# Mutating a nanobody against a phycobilisome protein

The target is a phycobilisome protein from Bacillaceae.

Target sequence: MKLSHPIENVLDEVVEEIYKAYPSLQEDYGETGKIKCREDNQHHLDHLLTAYQVGQTKVFLDYSLWLNNVLTTRGMKGEHLRFNFEKLYDAIQDKLPIEQQVFYQQCLKKAIYELELS

Starting nanobody, numbered sequentially along the chain: QVQLVESGGGSAQPGGSLRLSCAVSGSIPHIASMGWFRQAPGKQRELVARINRSDGSTNYADSVKGRFTISRDNGWNTVYLQSNSLKPEDSAVYYCNVVKNEGGFTSLEDYWGQGTQVTVSS

Co-folded model of the target and the binder:
Amino acid sequence: MKLSHPIENVLDEVVEEIYKAYPSLQEDYGETGKIKCREDNQHHLDHLLTAYQVGQTKVFLDYSLWLNNVLTTRGMKGEHLRFNFEKLYDAIQDKLPIEQQVFYQQCLKKAIYELELS
Amino acid sequence: QVQLVESGGGSAQPGGSLRLSCAVSGSIPHIASMGWFRQAPGKQRELVARINRSDGSTNYADSVKGRFTISRDNGWNTVYLQSNSLKPEDSAVYYCNVVKNEGGFTSLEDYWGQGTQVTVSS
Repeated sequence: MKLSHPIENVLDEVVEEIYKAYPSLQEDYGETGKIKCREDNQHHLDHLLTAYQVGQTKVFLDYSLWLNNVLTTRGMKGEHLRFNFEKLYDAIQDKLPIEQQVFYQQCLKKAIYELELS
Repeated sequence: QVQLVESGGGSAQPGGSLRLSCAVSGSIPHIASMGWFRQAPGKQRELVARINRSDGSTNYADSVKGRFTISRDNGWNTVYLQSNSLKPEDSAVYYCNVVKNEGGFTSLEDYWGQGTQVTVSS
């Protein structure tokens, strides 16, 4: 039986699913790109944890809208952050304590909806 | 090492024009945008203009709209700022900026030039 940290398993899956959906990322960015992608998703999880600890999904929504504005004004497409959150939503499933999973997935669903409207 | 090399700065009279150029020395893969910032003495660095690679869209500071035009070559190796109808308040050090995508949807790296002085006589 392999013992591992639940957050590490979430990060492994989200990075893998992003690179699977966009196969050119490996060719274009290599393993360094996966490391950066993993670091970014750790930041998202840190903000989810903050929102969970204060019990307010708005904390994560505000972060998400701010981040989308920063990225899109610097030339990134808004659909990419939304896609990242969709894969993070999936990667969380059955990997965290149920109360935390439900809260994180609620935060991500709200953020995905608002990013779609923008 | 990659360097951004600005040129085209200098002195101008009010109402005059300058064309700034910034060439990438080396290779920056996966550029997301190119732009120009400026900083006058005692002020914070501010965005002047940016052009986005994904859709070609541009952003300008309100103070330069209609007077300045950002453009780039087809290969994204050089970015230009055509600065028309210059005013004394346009005097500043102008910095080239290139933004690189680092392999995620949320990882960006900034590259900065050393700056070129633009001085508009009062």

All structures and binding outcomes here are computed predictions, not measurements.

## Round 1: H30K and S33Y

Versus the starting design, H30K with S33Y is predicted to bind far worse. In CDR1, His30 rests against target Asp28 and Tyr29 and hydrogen-bonds to the Asp28 backbone, while Ser33 bonds to the backbone of target Arg74. The variant cannot be placed reliably, so its contacts are unknown and neither mutation can be singled out.

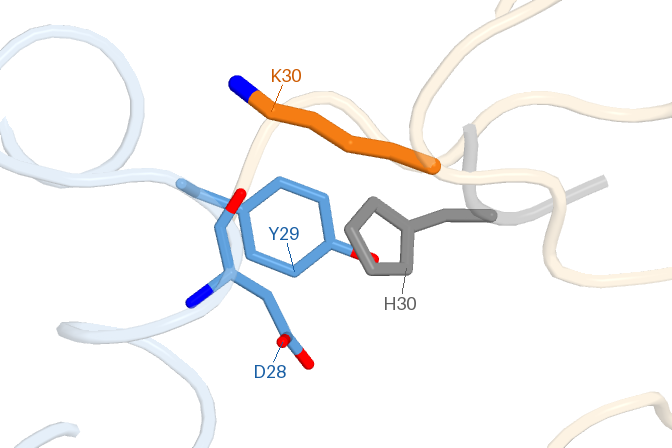
H30K, with the old side chain gray, the new one orange and target Asp28 and Tyr29 blue. Throughout, dashed lines are the polar contacts of just the one model drawn; a bond that most other predictions lack is treated as absent in the text.

## Round 2: S33Y and F105Y

The outcome of S33Y with F105Y is a large predicted loss of binding. Phe105, in CDR3, sits among target Ile18, Tyr22, His80 and Phe83. An added hydroxyl may suit that largely hydrophobic pocket poorly, or Tyr33 may be too bulky to replace serine, but there is no dependable pose to decide the matter.

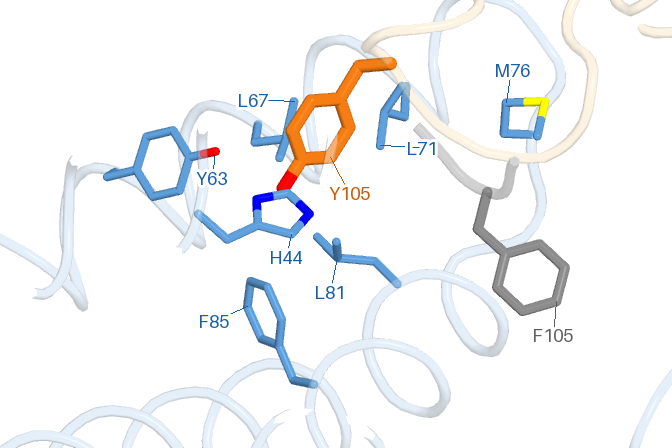
F105Y, overlaid on the earlier pose, with target residues including Leu67, Leu71 and Leu81.

## Round 3: G103H and S107Y

The G103H, S107Y variant is modelled to engage the target far less strongly than the running best. Originally, the Gly103 backbone hydrogen-bonds to target Tyr19, and Ser107 holds target Asp40 through both backbone and side chain. Two rings probably crowd this part of CDR3, though the variant's placement is again uncertain.

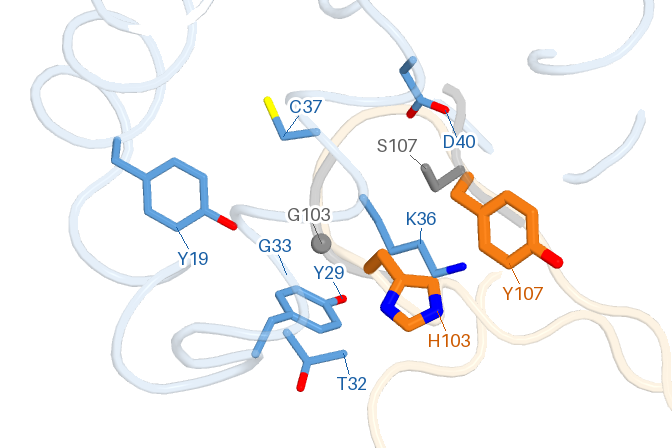
G103H and S107Y near target Tyr19, Lys36 and Asp40.

## Round 4: N52I

N52I renders the nanobody a far stronger predicted binder, and becomes the running best. Both side chains at this CDR2 position lie against target Gly75. Glycine leaves its backbone exposed, and isoleucine plausibly covers it without the cost of burying an amide. Elsewhere, binder Thr106 gains a hydrogen bond to target His44 and trades contact with Leu71 for Leu81.

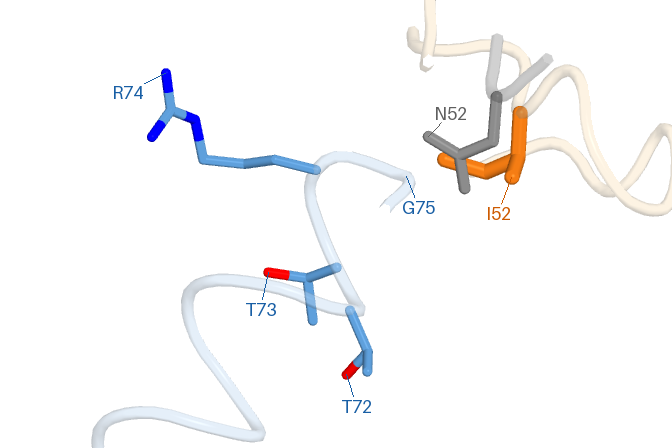
N52I beside target Thr72, Thr73, Arg74 and Gly75.

## Round 5: D110N

With D110N, predicted affinity slips. Asp110 forms a salt bridge with target Arg74, whereas asparagine finds no lasting contact. The two are nearly the same shape, so the charge is probably what matters.

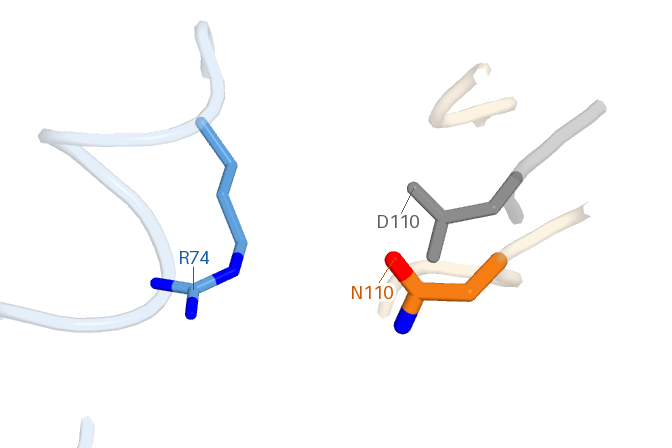
D110N beside target Arg74.

## Round 6: G103R and G104D

Versus the running best, G103R with G104D is predicted to bind far worse. Arg103 leans on target Gly33 and Lys36, but the backbone bond to Tyr19 is gone. Asp104, like the glycine before it, only grazes the target. The loop may need glycine's flexibility at one or both positions.

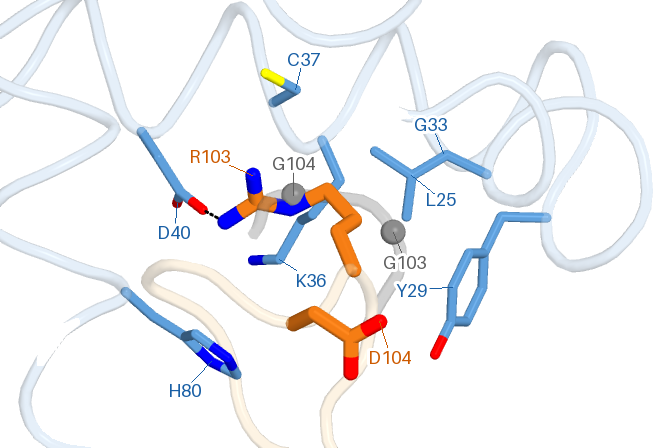
G103R and G104D near target Leu25, Gly33 and Lys36.

## Round 7: I52N and N101D

The outcome of I52N with N101D is a predicted loss of binding. Asn52 still touches target Gly75. Asp101 lies against target Tyr29 and Met76, bonding to Tyr29 through its side chain where Asn101 uses its backbone. Given round 4, losing isoleucine could explain the drop, so N101D need not be harmful itself.

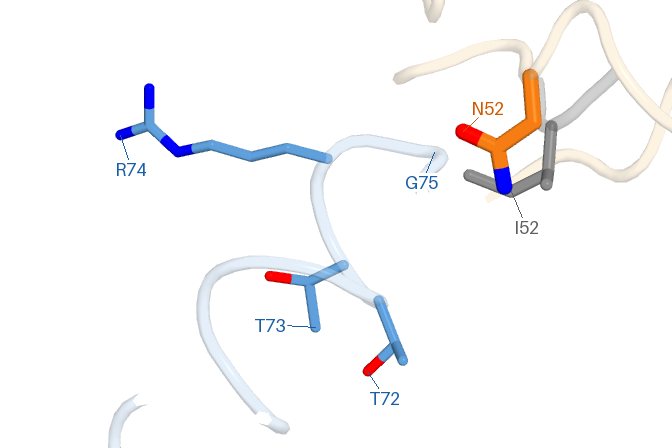
I52N beside the target stretch from Thr72 to Gly75.

## Round 8: S107E

The S107E variant is modelled to engage the target far less strongly than the running best. Ser107 hydrogen-bonds to target Asp40. Glutamate touches target Lys36 and Asp40 but brings its negative charge close to Glu39 and Asp40, making repulsion a likely cause. The bonds from binder Gly103 and Thr106 to target Tyr19 and His44 also disappear.

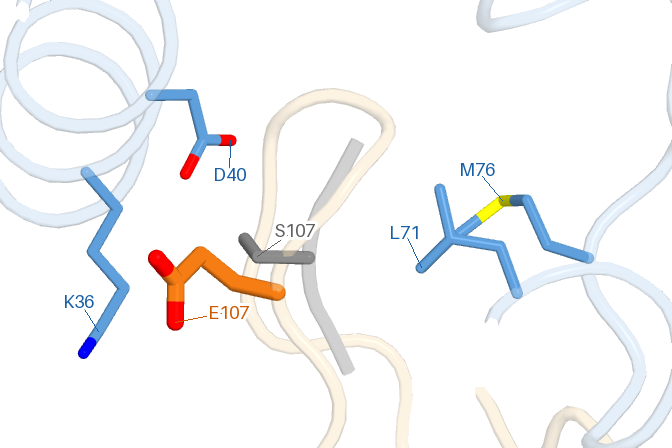
S107E with target Lys36, Asp40, Leu71 and Met76.

## Round 9: A32I and G103R

A32I with G103R renders the nanobody a far weaker predicted binder. Ile32 keeps alanine's contact with target Gly75, while Arg103 loses the bond to target Tyr19 and merely brushes the surface. The echo of round 6 makes arginine the suspect, although neither round tests it alone.

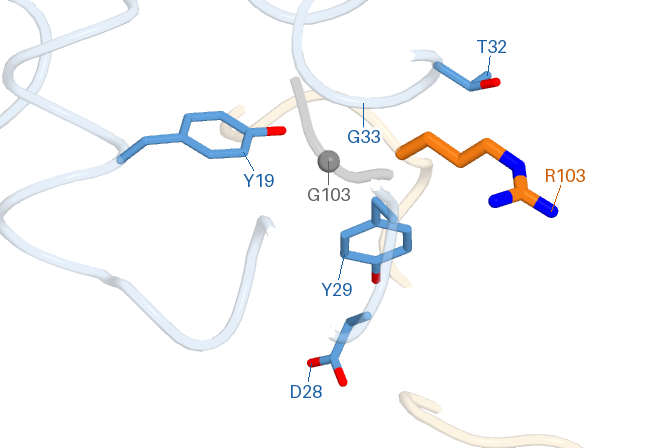
G103R near target Tyr19, Tyr29, Thr32 and Gly33.

## Round 10: R50H

With R50H, predicted affinity falls sharply. Arg50, in CDR2, hydrogen-bonds to the backbone of target Thr73 and lies against Arg74. Histidine scarcely reaches Thr73 and seems too short for either job. Binder Ala32 and Ser54 also lose their contacts with target Gly75 and Lys77.

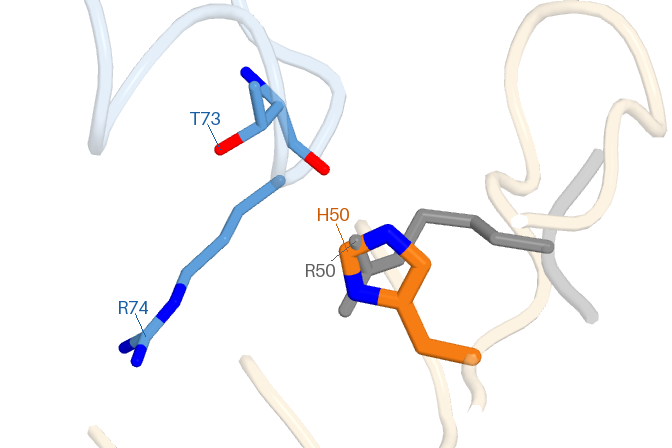
R50H beside target Thr73 and Arg74.

## Round 11: V99L and F105Y

Versus the running best, V99L with F105Y is predicted to bind far worse. Leu99 makes fuller contact with target Arg74 than valine does, but the pose shifts. Tyr105 leaves the phenylalanine's pocket for target Asp40, Leu67, Leu71 and Leu81. This fits a pocket intolerant of the hydroxyl, though V99L may contribute.

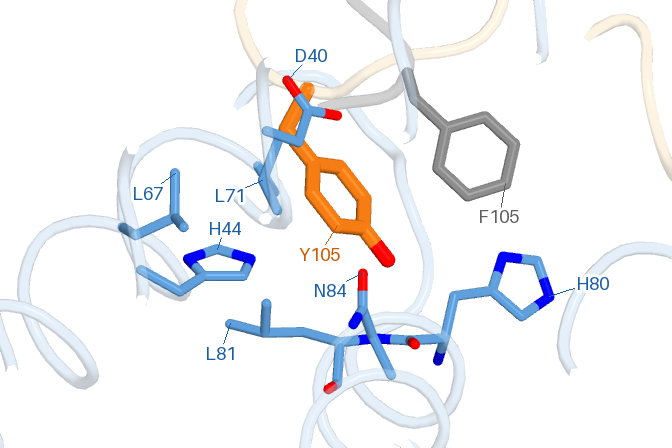
F105Y, with the old binder overlaid on the new pose, near target Asp40, Leu67, Leu71 and Leu81.

## Round 12: G104R and F105E

The outcome of G104R with F105E is a large predicted loss of binding. Arg104 takes over part of the Phe105 pocket, touching target Ile18 and Leu25 and hydrogen-bonding to His80. Glu105 lands against target Leu81, near Asp40. The design probably pays both for a charge in a hydrophobic site and for neighbouring acids.

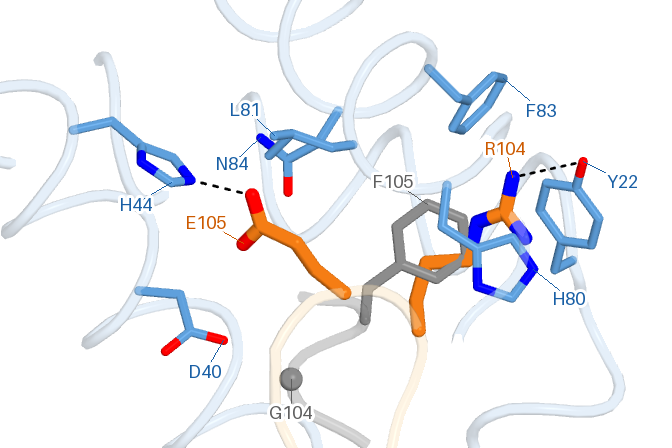
G104R and F105E near target Tyr22, Asp40, His80 and Leu81.

## Round 13: T106D

The T106D variant is modelled to engage the target less strongly than the running best. Thr106 hydrogen-bonds to target Asp40 and His44. Aspartate keeps the His44 bond but faces Asp40 with a like charge instead of a hydroxyl. As in round 8, that acid appears to prefer a hydrogen-bond donor.

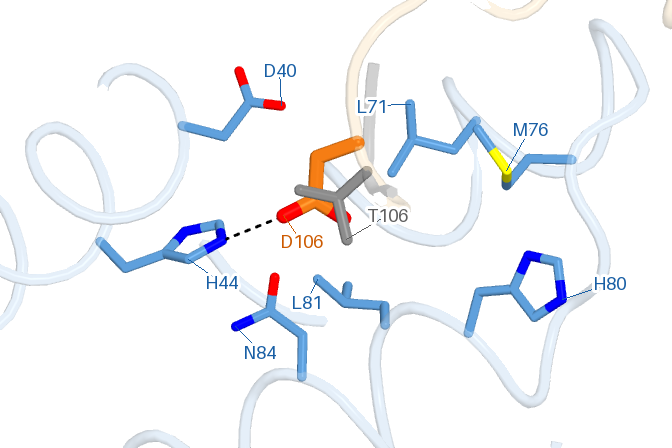
T106D near target Asp40, His44, Leu71 and Asn84.

## Round 14: G104W and F105T

G104W with F105T renders the nanobody a weaker predicted binder. Trp104 fills the pocket vacated by Phe105 and hydrogen-bonds to target Asn84, while Thr105 bonds to target Asp40. However, binder Asn101 and Gly103 lose their backbone bonds to target Tyr29 and Tyr19. Supplying the ring from one position earlier seems to distort the loop.

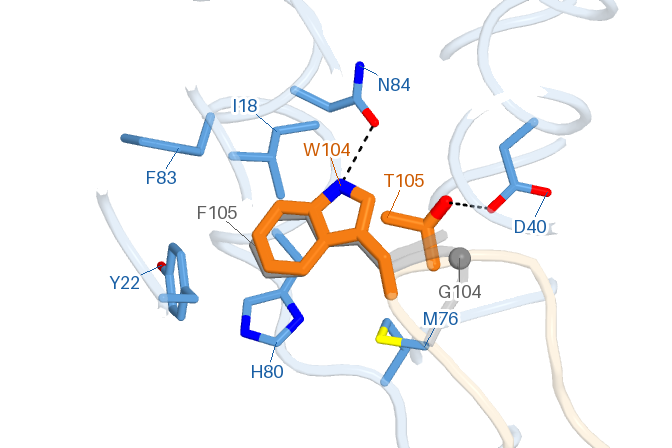
G104W and F105T near target Ile18, Tyr22, His80 and Phe83.

## Round 15: S54Y and T106S

With S54Y and T106S, predicted affinity climbs, and both join N52I in the running best. Tyr54 keeps serine's contact with target Lys77 and extends onto Gly75. Ser106 keeps the bond to target His44 and gains one to Asn84, now touching Asp40 without a hydrogen bond. Broader coverage by the ring or an easier fit for serine could explain the gain, but the two are not tested separately.

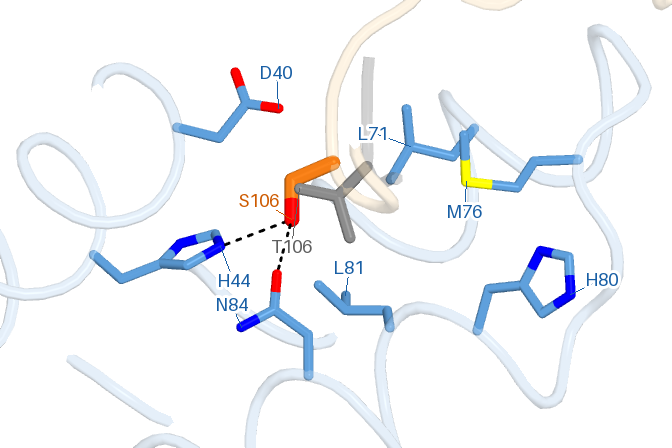
T106S near target Asp40, His44 and Asn84.

## Round 16: I52N

Versus the running best, I52N is predicted to bind far worse, so isoleucine stays. Asn52 still touches target Gly75, while binder Ser106 trades its bonds to target His44 and Asn84 for one to Asp40. The unchanged partner at position 52 does not explain so large a drop, but the preference for isoleucine matches round 4.

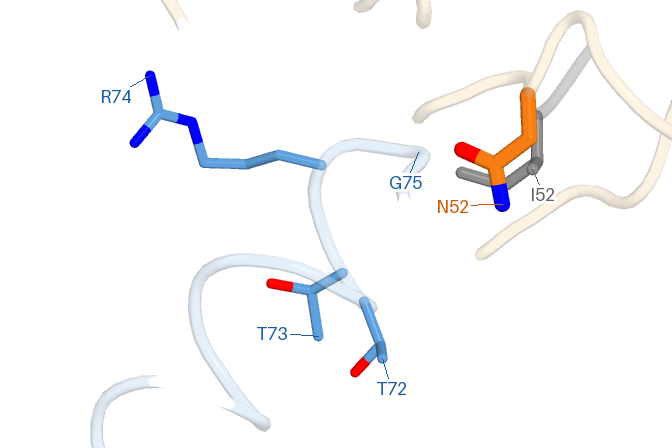
I52N with target Thr72, Thr73, Arg74 and Gly75.

## The final design

The best design carries N52I, S54Y and T106S. It is predicted to bind far better than the start, with a confidently modelled interface.

Final sequence: QVQLVESGGGSAQPGGSLRLSCAVSGSIPHIASMGWFRQAPGKQRELVARIIRYDGSTNYADSVKGRFTISRDNGWNTVYLQSNSLKPEDSAVYYCNVVKNEGGFSSLEDYWGQGTQVTVSS

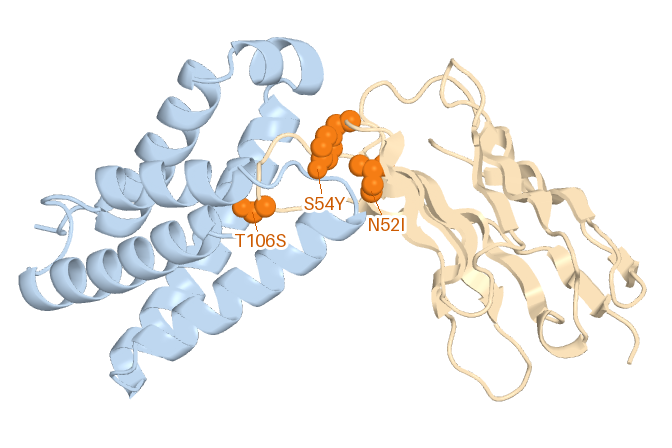
The final complex, with the target pale blue, the binder pale orange and the side chains of Ile52, Tyr54 and Ser106 as orange spheres.

## What this target wants

Along target Thr73 to Lys77, the predictions favor hydrophobic cover over Gly75, most clearly from binder Ile52, with Tyr54 alongside. They also favor the long reach of binder Arg50 to the target Thr73 backbone, and an acid at position 110 for target Arg74.

In CDR3, they favor Phe105 in the pocket of target Ile18, Tyr22, Leu25, His80 and Phe83, and small hydroxyl side chains at 106 and 107 facing target Asp40, His44 and Asn84.

The changes to avoid are acids near target Asp40 and, on the binder, asparagine at 52 or 110 and histidine at 50. Keeping binder His30, Ser33, Gly103 and Gly104 also looks prudent, although for these, as for Phe105, the evidence comes only from paired mutations.